# An antibody Fv against a Ferrovum BON domain protein

The target is a BON domain protein from an unclassified Ferrovum: MKTVNFFKRSLCLALLAALTACATQTPYTAEEETADQKIKDQILENYKHEKYTFLGHVDVTVYKGTAILGGLVFEPADKDVALRDARKVEGVKEISDQIQIESNAY

The starting Fv, numbered sequentially along each chain: VH: EVQLVESGGGLVQPGGSLRLSCEASEITFSNHETNWVRQAPGKGLEWVSIIFPAGTINYADSVKGRFTISRDNSKNTMYLQMNSLRAEDTAVYYCARDYLRIPLAFWGQGTLVTVSS VL: QSVLTQPPSVSAAPGQKVTISCSGSSSDIDGSSVSWYQQLPGTAPKLLIYDNNKRPSGIPDRFSGSKSGTSATLGITGLQTGDEADYYCGTDDDSEFRVVFGGGTKLTVL

This is the structural model for those sequences.
Amino acid sequence: MKTVNFFKRSLCLALLAALTACATQTPYTAEEETADQKIKDQILENYKHEKYTFLGHVDVTVYKGTAILGGLVFEPADKDVALRDARKVEGVKEISDQIQIESNAY
Amino acid sequence: EVQLVESGGGLVQPGGSLRLSCEASEITFSNHETNWVRQAPGKGLEWVSIIFPAGTINYADSVKGRFTISRDNSKNTMYLQMNSLRAEDTAVYYCARDYLRIPLAFWGQGTLVTVSS
Amino acid sequence: QSVLTQPPSVSAAPGQKVTISCSGSSSDIDGSSVSWYQQLPGTAPKLLIYDNNKRPSGIPDRFSGSKSGTSATLGITGLQTGDEADYYCGTDDDSEFRVVFGGGTKLTVL
């Protein structure tokens, strides 16, 4: 039993930092899922109301209060808007910035 | 404990220049908005400038074209380059940093800039 | 320029309640989150209230905030001599990437 737990912890840590959380995580509850969905919906609503920045290519995933932002924007300023709009939502505990900036080559 | 420490204030003649620094401990500047806020002697707070994590910058109209905010992430330090200084720029300059949805959550002690002949 | 208006001073006795108003000349209050800052004599400002009515950790519940229309209010109950300070309201203008402060209110505890 202790040997199995040690091996699981070591393996998850060696794979990825994010995967160590998977090996030791508690189950994802309905209350957590409901809270995360409210956060995601509010982030997307904030993005929708941006008048001068299109954020439709930003992917939003929320898990236990961590907002994981992916996809792309075209300028650094657009990334700052996306990060701010997510960070200011009640219930957000952490932002994982995975947004890529795709400048026009032409 | 989070600490923000401003430095670089002093006495300067009108038309002169100064560079202020704000060094952070126990937090990383680059992942939240960081601001300069000033307060003239006996007066209220006036927002001066902001820098965002990906490099977006804005200034108060009163300082546009004369002041430049910047950041060196390797030193965890924010700067304010102040040029063409005027008597009305005399103030204590604070750096202040956001945390998640909490605006201006952390403040430094301030550094005094005096612009006088 | 947006300007937030506060009374220049307020006063009350220890143990009493005081309120400090903050009003805007436009929709700055109605459409924005309001924050409040305390500045004790000779010190840097400190955040008291954010998001109109929320207290950061360490701020006692005798400090409260509210917003209605174009006006925001800081309430302080159970006044103590240590509450004697300058108080500022502020708003974030998300669309313009700027912060606007009120003119400040000096609280005297008599």
């Amino acid at each position: 039993m202790k040997t199995v737990n040690f091996f699981k912890r070591s393996l998850c840590l060696a794979l990825l930092a994010a995967l160590t959380a998977c090996a030791t995580q508690t189950p994802y509850t309905a209350e957590e899922e409901t809270a995360d969905q409210k956060i995601k919906d509010q982030i997307l609503e904030n993005y929708k109301h941006e008048k001068y920045t299109f954020l439709g290519h930003v992917d939003v995933t929320v898990y236990k209060g961590t907002a994981i932002l992916g996809g792309l924007v075209f300028e650094p300023a657009d990334k700052d808007v996306a990060l701010r709009d997510a960070r200011k939502v009640e219930g957000v505990k952490e932002i994982s910035d995975q947004i890529q900036i795709e400048s026009n080559a032409y | 404990e989070v600490q923000l420490v401003e430095s670089g204030g002093g006495l300067v003649q009108p038309g002169g220049s100064l560079r202020l620094s704000c060094e952070a401990s126990e937090i990383t500047f680059s992942n939240h908005e960081t601001n300069w806020v000033r307060q003239a002697p006996g007066k209220g707070l006036e927002w001066v400038s902001i820098i965002f994590p990906a490099g977006t910058i804005n200034y108060a109209d009163s300082v546009k074209g004369r002041f430049t905010i910047s950041r060196d992430n390797s030193k965890n330090t924010m700067y304010l380059q102040m040029n063409s200084l005027r008597a009305e720029d005399t103030a204590v300059y604070y750096c202040a940093r956001d945390y998640l949805r909490i605006p201006l959550a952390f403040w430094g002690q301030g550094t005094l800039v005096t612009v006088s002949s | 320029q947006s300007v937030l208006t506060q009374p220049p001073s307020v006063s009350a006795a220890p143990g009493q309640k005081v309120t400090i108003s903050c009003s805007g000349s436009s929709s700055d209050i109605d459409g924005s989150s309001v924050s409040w800052y305390q500045q004790l004599p000779g010190t840097a400002p400190k955040l008291l209230i954010y998001d109109n009515n929320k207290r950061p950790s360490g701020i006692p519940d005798r400090f409260s905030g509210s917003k209605s229309g174009t006006s925001a209010t800081l309430g302080i109950t159970g006044l103590q001599t240590g509450d004697e300070a300058d108080y500022y309201c502020g708003t974030d203008d998300d669309s313009e990437f700027r912060v606007v402060f009120g003119g400040g209110t000096k609280l005297t505890v008599l």

All structures and binding outcomes here are computed predictions, with no laboratory measurements behind them.

## CDR-H2 and the CDR3 loops

Q: What does VH P53K, in CDR-H2, do to the starting design?

A: It is predicted to weaken binding greatly. The proline only grazes target D80, L83 and R87, and with lysine the model finds no reliable binding pose. Proline restricts the backbone, so the loop may depend on it for shape. A lysine would also bring positive charge near target R87.

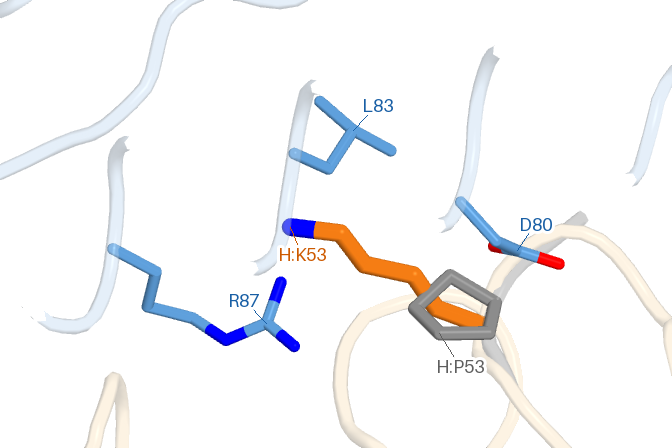
VH P53K on the parent pose near target D80, L83 and R87, with the old side chain gray, the new one orange and target residues blue. In every panel, a dashed line is a polar contact in that particular model; a bond that most other predictions lack is treated as absent in the text.

Q: How do VH L100Y and VL D92I fare together?

A: This mutant is a far poorer predicted binder. VH L100, in CDR-H3, rests against target R87 and K93, while VL D92, in CDR-L3, has no lasting target contact. The mutant has no dependable pose. Tyrosine may be too bulky, or the lost negative charge may matter, but the pair cannot tell us which.

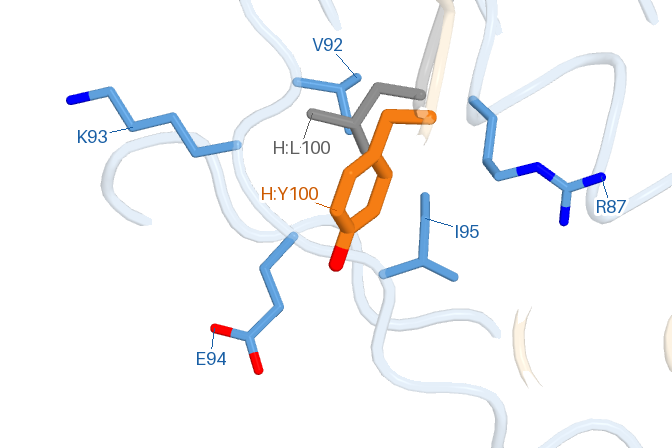
VH L100Y near target R87, V92 and K93.

Q: What happens with VL F97D, in CDR-L3?

A: The modelled interface deteriorates sharply. The phenylalanine ring lies against target V81, and with aspartate no convincing complex forms. A small, charged group is probably a poor substitute beside a hydrophobic valine.

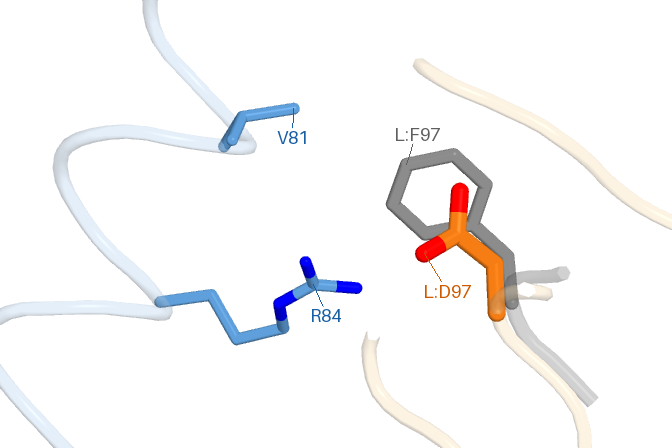
VL F97D on the parent pose, with target V81 and R84.

Q: What is the effect of VH R101K, in CDR-H3?

A: Predicted binding is essentially unchanged, and the parent sequence stays. Arginine leans on target K88 and E90. Lysine keeps the K88 contact, forms a salt bridge with E90 and makes a backbone-to-backbone hydrogen bond with target R87. Elsewhere, VH P53 settles against target L83 and VL K54 pairs with target E90. Either long, positive side chain seems to suit this spot.

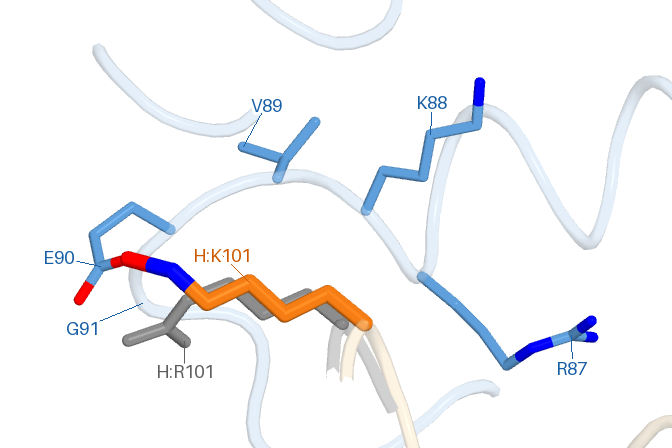
VH R101K beside target R87, K88 and E90.

## Facing target D80 and V81

Q: What follows from VH F52V, in CDR-H2?

A: The mutation is predicted to destabilize the complex severely. The ring packs against target D80, which also takes hydrogen bonds from VH A54, G55 and T56. With valine, the pose becomes uncertain. The shorter side chain probably cannot cover the same surface.

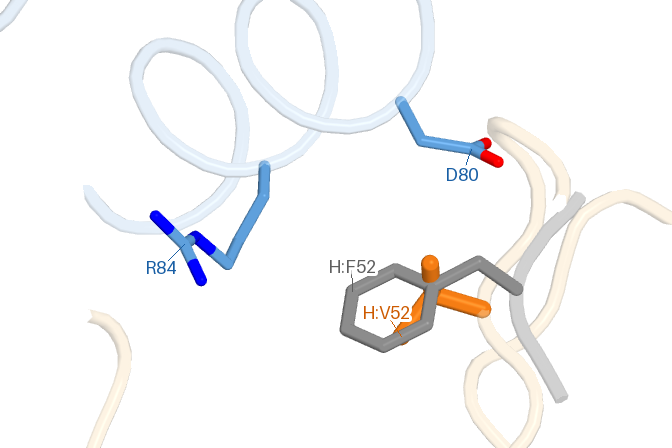
VH F52V on the parent pose, with target D80 and R84.

Q: How does VH P53Q compare with the parent sequence?

A: It is inferior by the score. Where proline made only glancing contact, glutamine packs against target L83 and its backbone hydrogen-bonds to target D80. The salt bridge between VL K54 and target E90 also appears. These gains do not explain the decline, though losing proline's rigidity would fit both this result and the lysine one.

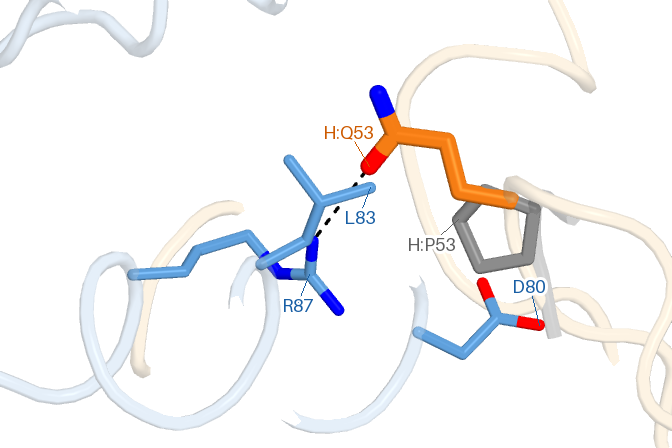
VH P53Q among target D80, L83 and R87.

Q: What does VL F97A do?

A: Predicted binding weakens greatly. Alanine loses the ring's contact with target V81 and only brushes target R84. Nearby, VL D94 loses its packing and backbone hydrogen bond with R84, and a new salt bridge from VL D92 to R84 does not make up the difference. The ring may help position CDR-L3 as well as touch the target.

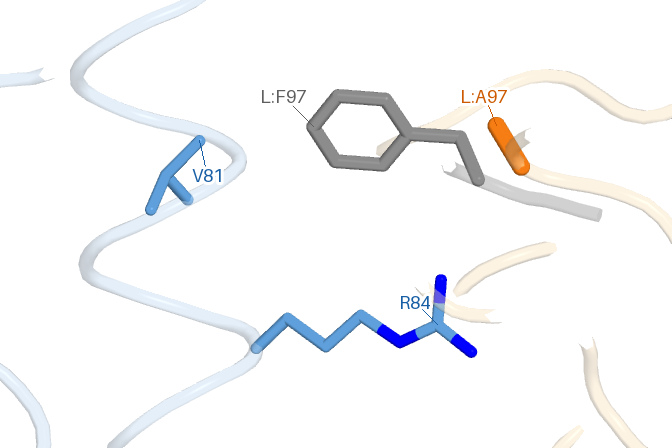
VL F97A near target V81 and R84.

Q: What about combining VH F52I with VL F97G?

A: The modelled interface deteriorates badly. The rings that met target D80 and V81, respectively, are both gone, and no trustworthy pose remains. Neither mutation can be singled out, although earlier mutants suggest that each position is sensitive to losing its ring.

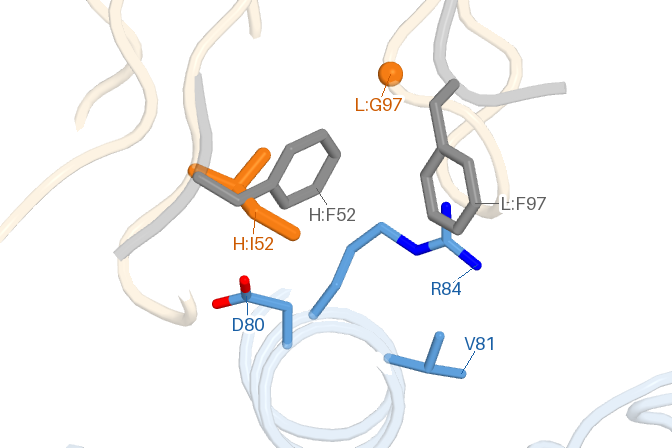
VH F52I and VL F97G on the parent pose, with target D80, V81 and R84.

## The heavy-chain loops

Q: How does the pair VH P53A and VH L100I perform?

A: It is far inferior by the score. The parent's proline sits lightly by target D80, L83 and R87, and its leucine lies against target R87 and K93. The mutant cannot be placed on the target with confidence. Both mutations keep a nonpolar side chain, so shape or backbone preference is the likelier problem.

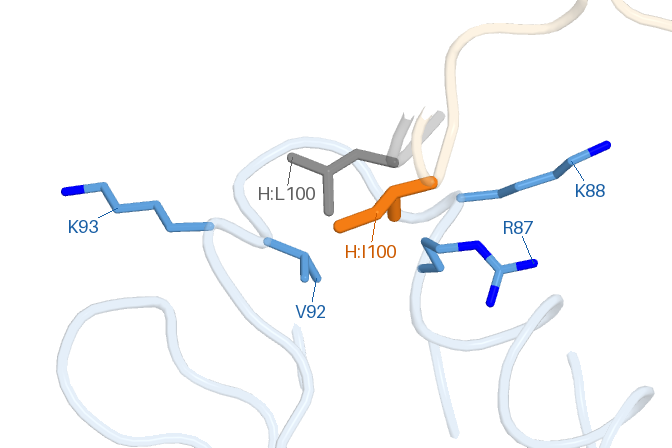
VH L100I on the parent pose, with target R87, K88, V92 and K93.

Q: What comes of VH A54K with VH G55Y, both in CDR-H2?

A: Together they are predicted to destabilize the complex greatly. VH A54 nestles against target P76 and K79, and both original residues hydrogen-bond to target D80 through their backbones. The mutant has no reliable pose. Large side chains may crowd this close approach, and lysine could repel K79, but the two effects are not separated here.

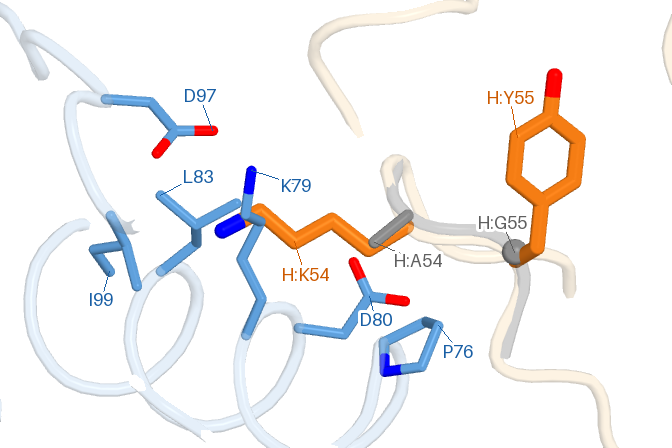
VH A54K and G55Y on the parent pose, near target P76, K79 and D80.

Q: And VH E33S together with VH G55K?

A: This is a much poorer predicted binder, and its pose is unresolved. In the parent, VH E33 of CDR-H1 forms a salt bridge with target R87, which neutral serine cannot do. Replacing the glycine could also disturb the backbone that meets target D80. Either mutation, or both, may be responsible.

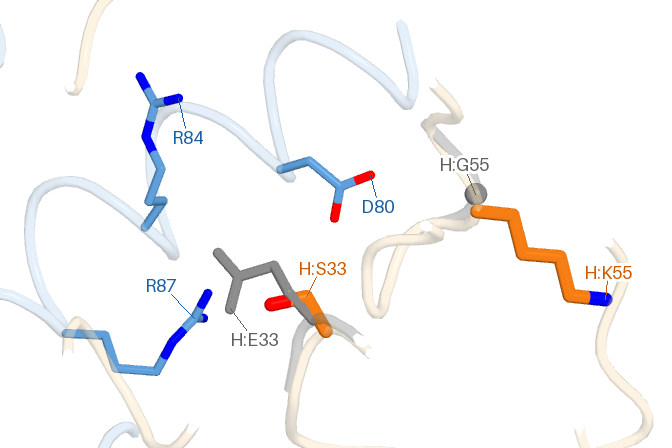
VH E33S and G55K on the parent pose, with target D80, R84 and R87.

Q: How does VH R101M fare?

A: Methionine is predicted to weaken binding. Like arginine, it packs against target K88 and E90. The backbone bond to target R87 and the bridge from VL K54 to target E90 appear, as they did with lysine. Since lysine is tolerated and methionine is uncharged, positive charge beside E90 probably matters.

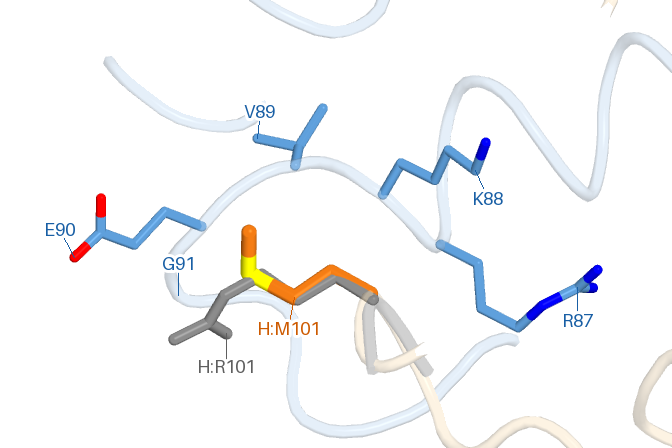
VH R101M beside target R87, K88 and E90.

Q: What is the result of VH L100G?

A: The mutant is far inferior by the score, with no credible pose. Glycine removes the side chain that lay against target R87 and K93. Both have long hydrocarbon stems that can pack with leucine, so the mutation probably leaves a gap, and it may loosen CDR-H3 too.

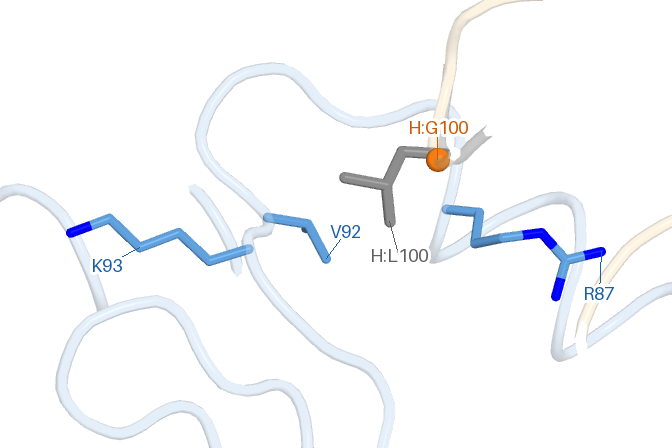
VH L100G near target R87, V92 and K93.

Q: What does VH L100I do on its own?

A: The modelled interface deteriorates. Leucine's packing gives way to faint contact with target R87, V92 and K93, although VL K54 again pairs with target E90. Isoleucine is the same size but branches closer to the backbone, which seems to fit less well. The decline is smaller than with VH P53A alongside, suggesting that the alanine added to that loss.

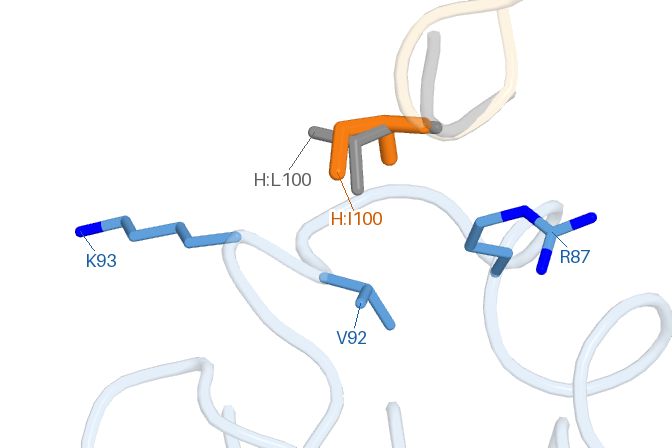
VH L100I with target R87, V92 and K93.

## CDR-L3 and CDR-H3

Q: What happens with VL D92E?

A: It is predicted to strengthen binding, and this mutant becomes the parent sequence. Neither aspartate nor glutamate holds a steady target contact in this comparison. VH P53 gains packing with target L83 and VL K54 bridges to target E90, but both also occur in mutants that do not improve. The contacts leave the gain unexplained, though the longer acid might carry its charge closer to target K88.

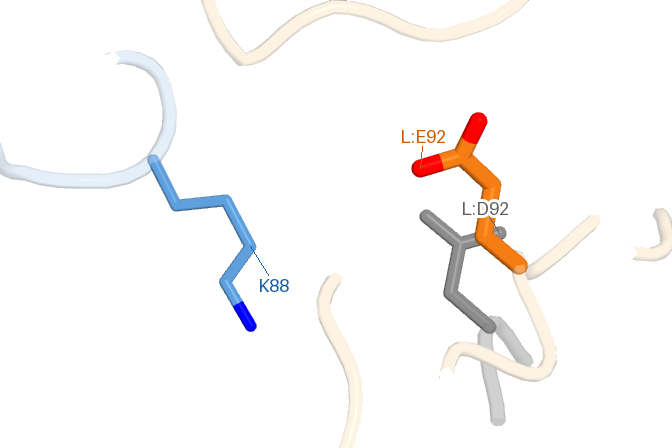
VL D92E with target K88.

Q: What do VH I102K and VH P103L, in CDR-H3, do to this parent?

A: The pair is predicted to stabilize the complex, and both mutations join VL D92E in the parent sequence. Neither position has a persistent target contact before or after, so the contacts offer no explanation. The effect may be indirect, through the loop that presents VH L100 and R101, and cannot be credited to either mutation alone.

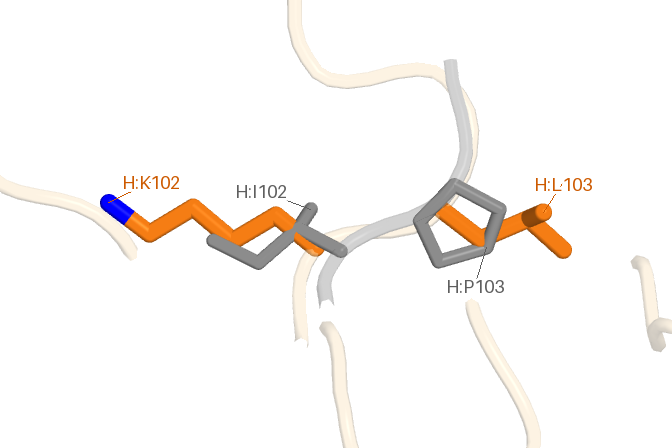
VH I102K and P103L, with no target residue close enough to be drawn.

Q: How does VL F97W compare?

A: It is about equal by the score, so the parent sequence keeps its phenylalanine. In this parent, that ring only skims target V81 and R84, whereas the larger tryptophan packs against both. The added contact brings no clear predicted gain, but suggests that either aromatic ring can serve.

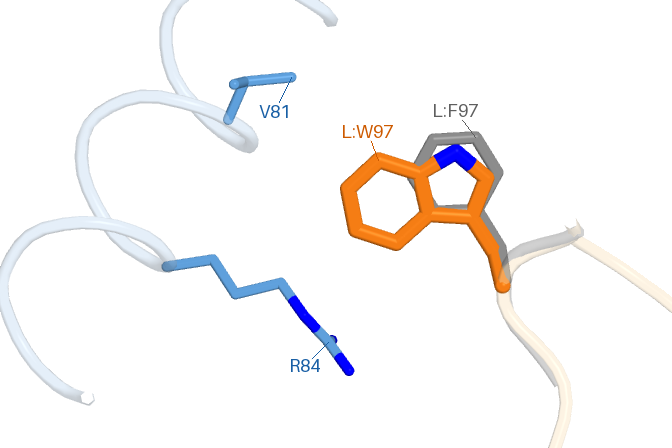
VL F97W near target V81 and R84, with the parent laid onto the mutant's pose.

## The interface as a whole

The best design carries VH I102K, VH P103L and VL D92E: VH: EVQLVESGGGLVQPGGSLRLSCEASEITFSNHETNWVRQAPGKGLEWVSIIFPAGTINYADSVKGRFTISRDNSKNTMYLQMNSLRAEDTAVYYCARDYLRKLLAFWGQGTLVTVSS VL: QSVLTQPPSVSAAPGQKVTISCSGSSSDIDGSSVSWYQQLPGTAPKLLIYDNNKRPSGIPDRFSGSKSGTSATLGITGLQTGDEADYYCGTEDDSEFRVVFGGGTKLTVL

It is a better predicted binder than the starting design, and its modelled interface is moderately confident. In this model, VL E92 does form a salt bridge with target K88.

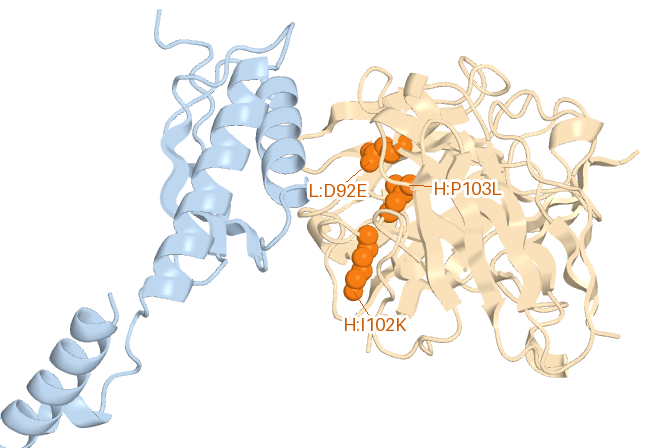
The final complex, with the target pale blue, the binder pale orange and the side chains that differ from the start as orange spheres.

On the target's helical stretch, the predictions favor keeping CDR-H2 intact around D80: a ring at VH 52, proline at VH 53 against target L83, and the small VH A54, G55 and T56 supplying hydrogen bonds. They also favor an aromatic side chain at VL 97, near target V81. Acids meet the target's positive charges, with VH E33 at R87 and VL E92 and D94 at K88, while VH H32 packs against R87 and VL D94 against R84.

Toward the adjoining target loop, the predictions favor leucine at VH 100, against target R87, V92 and K93, and arginine or lysine at VH 101, beside target E90. VL K54 also pairs with E90, while VL D51 puts a like charge nearby, an untested possible liability. Behind these contacts, VH K102 and L103 are favored as a pair.

The predictions argue against replacing either ring with a small side chain, giving up VH P53, reshaping VH L100 or neutralizing VH 101. Enlarging VH A54 and G55 or removing the charge of VH E33 also looks risky, though that evidence comes only from double mutants.